# Editing a minibinder against a Clonostachys crystallin-domain protein

The target was a beta/gamma crystallin 'Greek key' domain-containing protein from Clonostachys, and the binder was an 88-residue minibinder.

Target sequence: MRSFAFLLLAAGAMAGTAPAFPIGVVYSENNYQGDTQIVSVDNCTKLDERLRGKVNSVLLSEGAFCLTYTDEGCAAENVVGEYQESVGSTEPLAVVAVSCHN

Starting binder: QSNVLFYLEVPFTVGGTTYEVTAAARIKDGKLELSVIIKDQDTGEAEMVILEGEESEEKIEKIKEFVENGEAKSPEDMLERLREIINQ

Computed backbone of the complex, before any changes:
Amino acid sequence: MRSFAFLLLAAGAMAGTAPAFPIGVVYSENNYQGDTQIVSVDNCTKLDERLRGKVNSVLLSEGAFCLTYTDEGCAAENVVGEYQESVGSTEPLAVVAVSCHN
Amino acid sequence: QSNVLFYLEVPFTVGGTTYEVTAAARIKDGKLELSVIIKDQDTGEAEMVILEGEESEEKIEKIKEFVENGEAKSPEDMLERLREIINQ
């Protein structure tokens, strides 16, 4: 079987060569309220200014695993949070980036 | 890590409320996975699900067509319809 399954990405608004698969949403307020940012399967996603230091709730799809970081490079020594399920209230802890996988 | 087959961000308006649907698909462990996030653009409230089904070119095309051009009556209806397509 030939492996020509590479498909053209036809996303209208998103730039880049390989858009990331969304698996969660971070929120600036408790209980999934406030400003939002989609988090995707990615080794390091920098948070928008609206979310930096303000992540108070995290919505995750089943099976998602995310780490939160206090640096934009997602250095392992700067992990301050781990999430394997949705959390309606968490401490923001100066988080500025996340990594997520499933 | 994933082969993203498509990534769509499409507005849809129902009942005077505008939502943004983010829909993306990949193949994971031989299954078609569809991530759907629907955000109310006025309140910021969002819902998210990941749907799974058997890989099918027909399903992929039906999903894209519905997200881009289908008529959903609500965010819940959008999710129900997408669930119907992927479970074919």
């Amino acid at each position: 079987m030939r492996s020509f399954a590479f498909l053209l990405l036809a996303a209208g608004a998103m730039a880049g060569t390989a858009p990331a698969f969304p698996i969660g949403v971070v929120y600036s307020e408790n209980n999934y309220q406030g400003d939002t940012q989609i988090v995707s399967v990615d080794n390091c996603t920098k948070l928008d200014e609206r979310l930096r230091g303000k992540v108070n709730s995290v919505l995750l799809s089943e099976g998602a695993f995310c780490l939160t970081y206090t640096d934009e490079g997602c250095a392992a020594e700067n992990v301050v949070g781990e999430y394997q399920e949705s959390v309606g209230s968490t401490e923001p802890l100066a988080v500025v980036a996340v990594s997520c996988h499933n | 890590q994933s082969n993203v087959l498509f990534y769509l961000e499409v507005p849809f308006t129902v009942g005077g409320t505008t939502y943004e649907v983010t829909a993306a698909a990949r193949i994971k462990d031989g299954k078609l996975e569809l991530s759907v996030i629907i955000k109310d653009q006025d309140t910021g409230e969002a819902e998210m699900v990941i749907l799974e089904g058997e890989e099918s070119e027909e399903k992929i095309e039906k999903i894209k067509e519905f997200v881009e051009n289908g008529e959903a009556k609500s965010p819940e209806d959008m999710l129900e319809r997408l669930r119907e397509i992927i479970n074919q």

The site centred on a target loop running through Pro19, Ala20, Phe21 and Pro22, beside strands carrying Gly24, Val25 and Ile38. The binder laid four strands against this largely nonpolar patch, with hydrogen bonds reaching target Thr36 and Asn102.

All structures and changes in binding here were computed, not measured. A script made each variant from the best design so far, called the parent.

## Glutamate in place of Tyr7, lysine in place of Glu47

On the binder's first strand, Tyr7 rested against target Pro19 and Pro22, while Glu47, on the fourth, had no steady contact. The variant was predicted to engage the target less strongly than the parent did. Glu7 only grazed target Ala20 and Pro22, and Lys47 found no partner. Lost ring packing may have mattered, but this variant could not separate the edits.

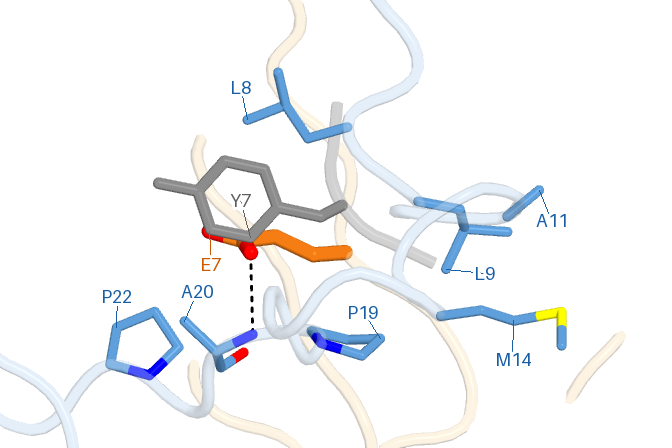
Glutamate (orange) in place of binder Tyr7 (gray), with target residues including Pro19, Ala20 and Pro22 in blue. Throughout, dashed lines are the polar contacts of just the one model drawn; the text counts only contacts that most of the models share.

## Lysine in place of Asn69

Asn69 sat on the binder's first helix, without steady target contact. Predicted affinity was similar to the parent's. Lysine also stayed off the target, which probably explains why its charge mattered little. The edit was not kept.

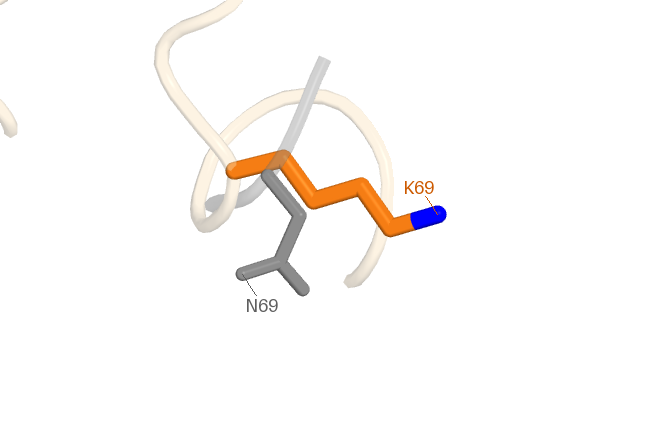
Lysine in place of binder Asn69, with no target residue close enough to draw.

## Leucine in place of Tyr7

This edit exchanged the ring lying against target Pro19 and Pro22 for a branched aliphatic group. The binder bearing it was expected to stick worse than the parent. Leucine reached both prolines, but binder Met48 lost target Pro22. Simply keeping position 7 hydrophobic was apparently not enough.

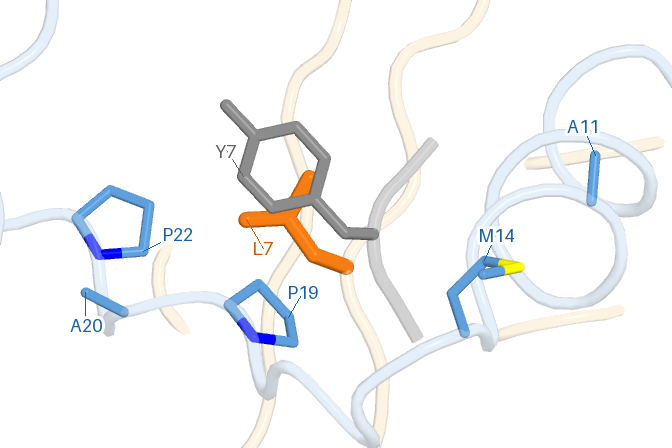
Leucine in place of binder Tyr7, beside target Pro19, Ala20 and Pro22.

## Aspartate in place of Glu9, valine in place of Ile37

Binder Glu9, on the first strand, had no steady contact, while Ile37, on the third, touched target Val25 and Ile38. Shortening both gave a binder predicted to be on par with the parent. Val37 retained only Ile38, suggesting that the Val25 contact was dispensable here. Neither edit went forward.

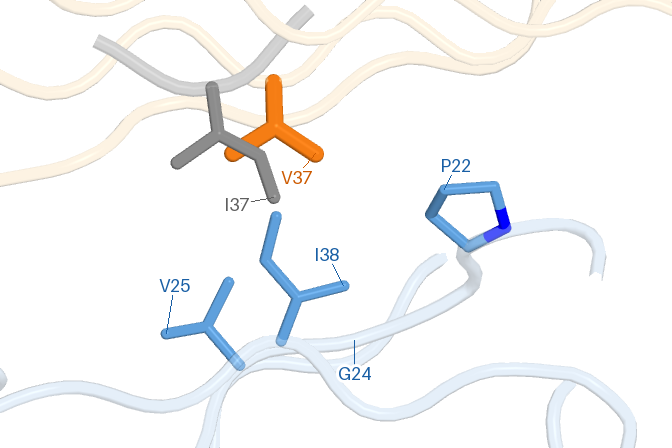
Valine in place of binder Ile37, near target Val25 and Ile38.

## Tyrosine in place of Met48

From the binder's fourth strand, Met48 lay across target Pro22, Ile23, Gly24 and Ser61. In the model, this variant engaged the target less strongly than the parent did. Tyrosine hydrogen-bonded to the target backbone at Ile23 and Gly24 and reached Val25 and Leu59, but left Pro22 and Ser61 as the binder shifted. Accommodating a rigid ring may have cost more than the new bonds returned.

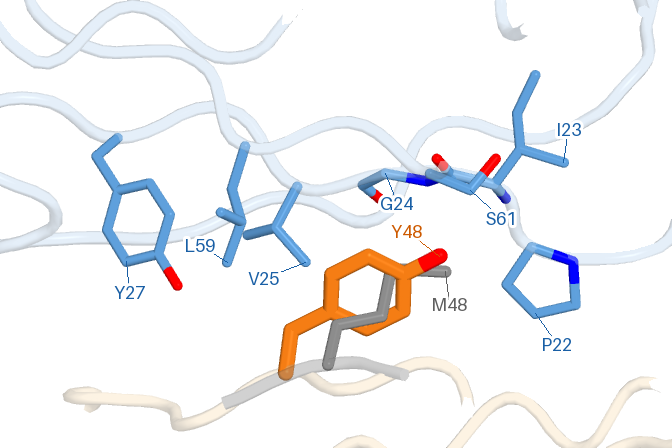
Tyrosine in place of binder Met48, with target Ile23, Gly24, Val25 and Leu59.

## Alanine in place of Leu5, asparagine in place of Arg26

Binder Leu5, on the first strand, brushed target Leu9. Arg26, on the second, leaned on target Phe21 and hydrogen-bonded to Asn102. Computed affinity was far lower than the parent's, and the binder could not be placed reliably. Losing arginine's reach or leucine's bulk could each have contributed.

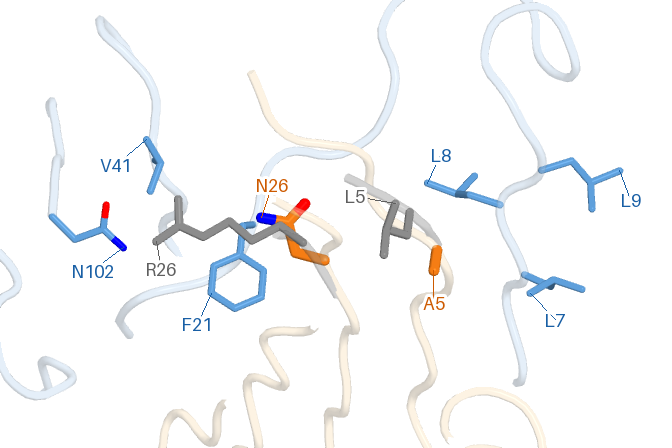
Alanine in place of binder Leu5 and asparagine in place of Arg26, with target Leu9, Phe21 and Asn102.

## Isoleucine in place of Leu34

Leu34, on the binder's third strand, made only glancing contact with target Phe21. The edited binder was predicted to stick about as well as the parent. Isoleucine was equally peripheral and chemically similar, so it probably changed little. The parent stayed.

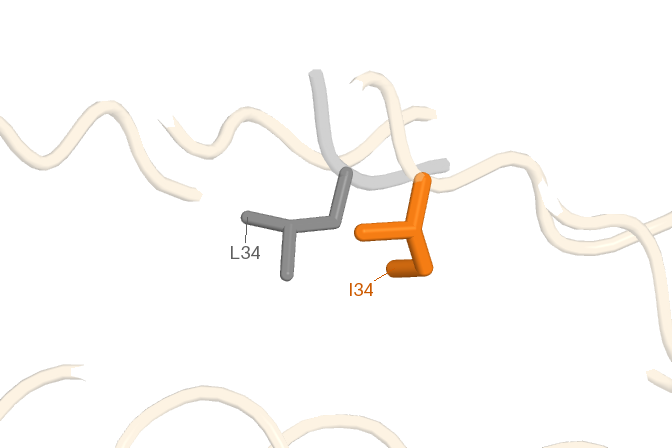
Isoleucine in place of binder Leu34, with no target residue near enough to show.

## Leucine in place of Ala24

The methyl group of Ala24, on the binder's second strand, sat against target Pro22. Leucine made for a far poorer predicted binder than the parent. No reliable bound arrangement emerged, plausibly because the larger side chain held the sheet away from the target loop.

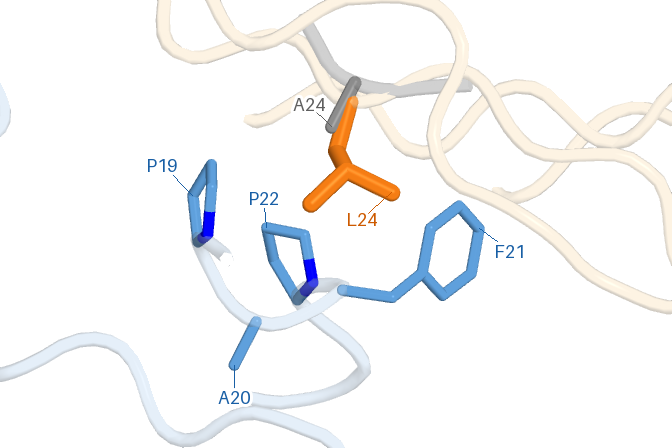
Leucine in place of binder Ala24, laid onto the parent's pose beside target Pro19 through Pro22.

## Isoleucine in place of Arg26

Binder Arg26, which touched target Phe21 and Asn102, was now edited alone. The variant was modelled to engage the target less strongly than the parent did. Isoleucine kept Phe21 but could not hydrogen-bond to Asn102. The binder moved, and its Met48 lost target Pro22. Arginine likely suited this spot by combining a nonpolar stem with a polar tip.

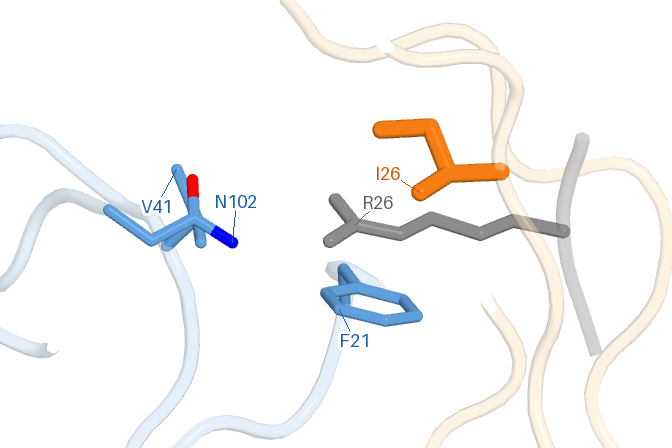
Isoleucine in place of binder Arg26, near target Phe21, Val41 and Asn102.

## Valine in place of Ala24

This edit put a smaller branched group than leucine where alanine met target Pro22. Predicted affinity was lower than the parent's. Valine touched target Phe21 and Pro22, but the binder shifted and its Tyr7 came off Pro22. The penalty at position 24 seemed to grow with size, suggesting tight space.

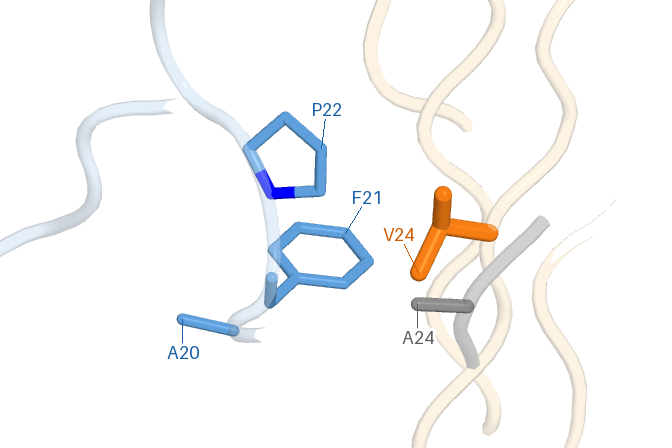
Valine in place of binder Ala24, beside target Ala20, Phe21 and Pro22.

## Arginine in place of Glu33

Glu33, on the binder's third strand, flanked target Phe21. With this charge reversed, the binder was expected to stick far worse than the parent. Arginine still met Phe21, but the binder repositioned and its Thr22 lost target Ile38. Repulsion from binder Arg26 and Lys28 on the neighbouring strand is one possible cause.

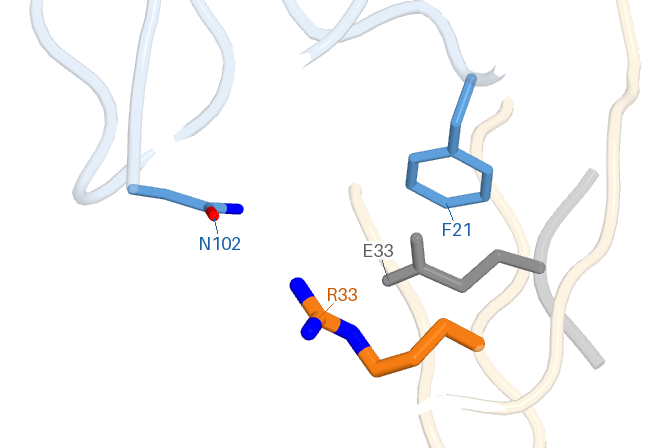
Arginine in place of binder Glu33, with target Phe21 and Asn102.

## Glutamate in place of Tyr7

The tyrosine against target Pro19 and Pro22 again became glutamate, this time with binder Glu47 intact. The prediction was for a better binder than the parent, and this variant became the new parent.

Glu7 lay against target Pro19 and Ala20 and hydrogen-bonded to the Ala20 backbone, while its own backbone bonded to that of target Leu8. Binder Val10, Ala24 and Ile37 gained target Ala5, Phe21 and Pro22, respectively. In exchange, Ile37 lost target Ile38, and binder Met48 lost target Pro22 and Ile23. The new hydrogen bonds may have outweighed those losses. The comparison also implicated Lys47 in the earlier paired result, though its contacts offered no explanation.

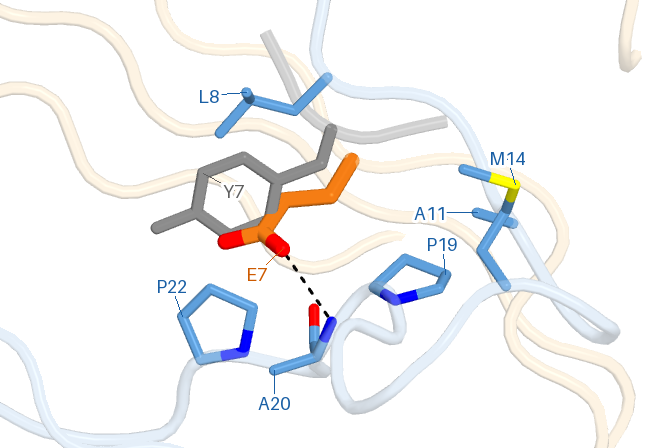
Glutamate in place of binder Tyr7, with target Leu8, Pro19, Ala20 and Pro22.

## Glycine in place of Val4

In the new parent, first-strand Val4 covered target Pro19 and Ala20. The variant was predicted to engage the target far less strongly than the parent did. Glycine only skimmed target Ala18 and Pro19. The shifted binder regained target Ile38 and Ile23, but its Glu7 lost Pro19 and the Ala20 hydrogen bond, and its Val10 lost target Ala5. Valine probably both supplied packing and steadied the strand.

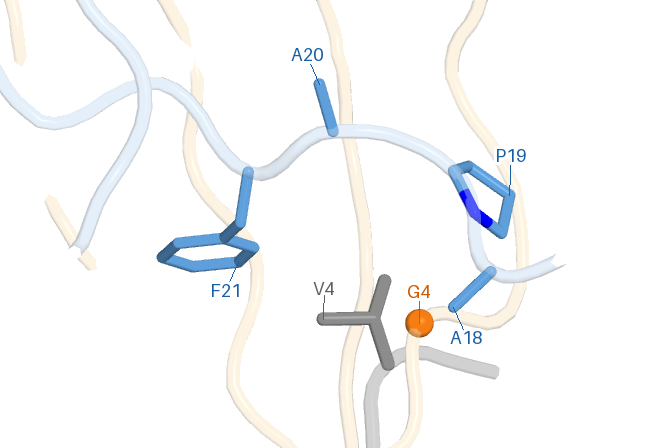
Glycine in place of binder Val4, beside target Ala18 through Phe21.

## Phenylalanine in place of Met48

Binder Met48 now nestled against target Gly24, Leu59, Leu60 and Ser61. With phenylalanine, computed affinity was far lower than the parent's. The ring traded the leucines for target Pro22 and Ile23. Binder Glu7 lost its packing against target Ala20, and binder Gly44 its backbone hydrogen bond to target Tyr27. As with tyrosine, an aromatic ring seemed a poor fit.

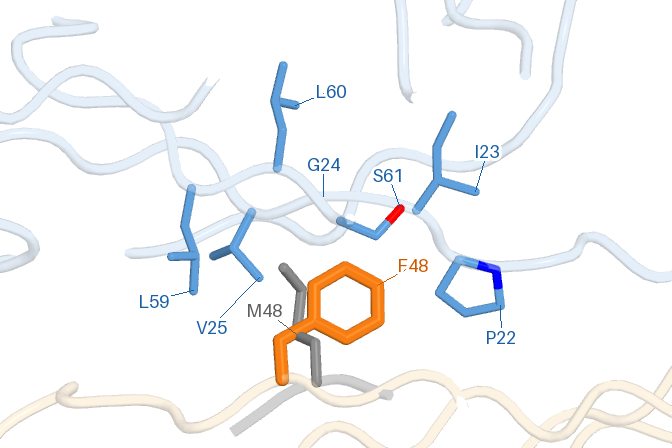
Phenylalanine in place of binder Met48, among target Pro22 through Val25 and Leu59 through Ser61.

## Isoleucine in place of Met48

The same methionine, against target Gly24 and Leu59 through Ser61, gave way to a branched side chain. This binder was predicted to stick better than the parent and replaced it. Isoleucine touched target Gly24, Leu59 and Ser61. As the binder resettled, its Ile37 recovered target Ile38 and its Val10 left target Ala5. A compact, strand-favoring residue likely fitted this surface more easily than flexible methionine or a ring.

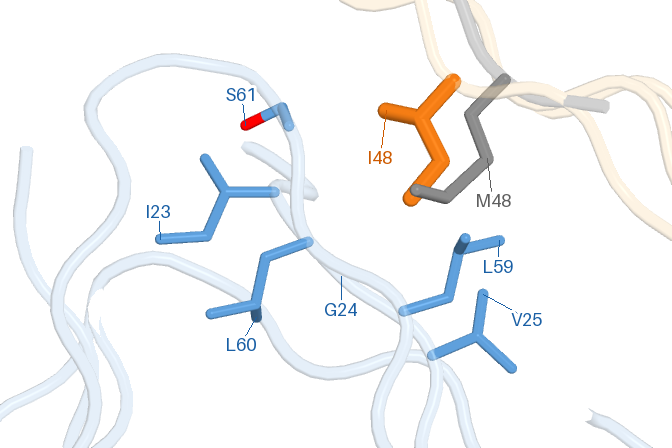
Isoleucine in place of binder Met48, with target Gly24, Leu59 and Ser61.

## Serine in place of Ala24, methionine in place of Glu33

Both binder residues bordered target Phe21, and Ala24 also met Pro22. The pair gave a far poorer predicted binder than the parent. Both replacements kept Phe21, and Ser24 hydrogen-bonded to the target's Ala20 backbone but left Pro22. The binder shifted, its Thr22 losing target Ile38 and its Lys28 the bond to target Asn102. Either a hydroxyl in a tight nonpolar spot or the missing negative charge could have been responsible.

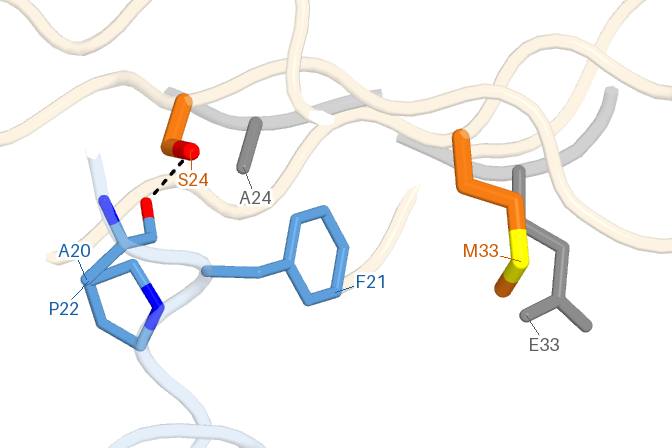
Serine in place of binder Ala24 and methionine in place of Glu33, near target Ala20, Phe21 and Pro22.

## Lysine in place of Glu9, valine in place of Ala25

Binder Glu9 lacked a steady partner, and second-strand Ala25 just grazed target Phe21. The variant was predicted to engage the target more strongly than the parent did, and both edits were kept. The binder shifted, with Lys9 brushing target Ile38 and binder Val25 making no steady contact. These contacts did not explain the gain, and neither edit can be credited alone.

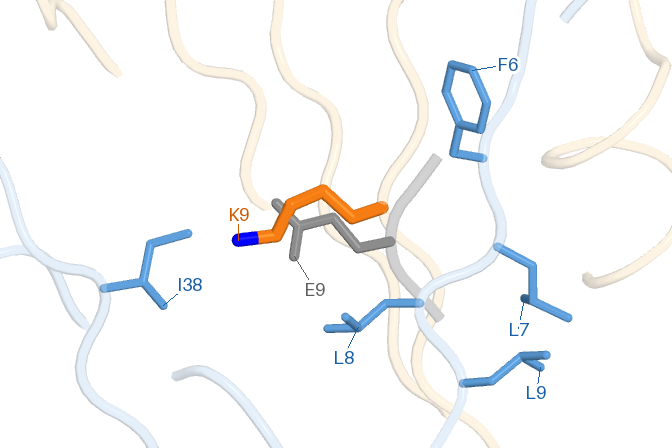
Lysine in place of binder Glu9, with target Phe6 through Leu9 and Ile38.

## The resulting design

The best design carried glutamate in place of Tyr7, lysine in place of Glu9, valine in place of Ala25 and isoleucine in place of Met48. It was predicted to bind far better than the start, with a confidently modelled interface.

Final binder: QSNVLFELKVPFTVGGTTYEVTAAVRIKDGKLELSVIIKDQDTGEAEIVILEGEESEEKIEKIKEFVENGEAKSPEDMLERLREIINQ

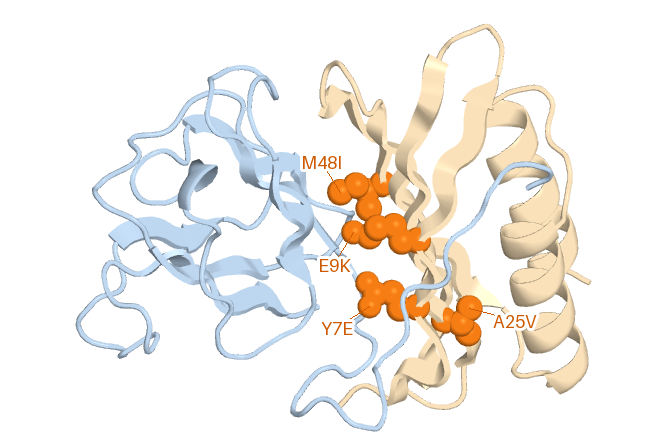
The final complex, with the target pale blue, the binder pale orange and side chains that differ from the start as orange spheres.

## What this target wants

The predictions favored a sheet fitted closely around the target's loop from Pro19 to Pro22. On the binder, that meant nonpolar valine at position 4, glutamate at 7 bonding to the loop's backbone, and tiny alanine at 24. Around target Phe21, they favored binder Glu33 and the long, polar-tipped Arg26, which also reached target Asn102. Position 48 did best with compact isoleucine against target Gly24 and Leu59 through Ser61.

Binder Thr22 and Ile37 covered target Ile38, with valine tolerated at 37 in a paired edit. Binder Lys28, Ser35, Lys39 and Gly44 added hydrogen bonds and Ile50 added packing, though these were never varied.

The predictions argued against extra bulk at binder position 24, aromatic rings at 48, glycine at 4, leucine at 7, a purely nonpolar residue at 26 and arginine at 33. Many of those edits kept a local contact while disturbing others, so each was best judged across the whole interface.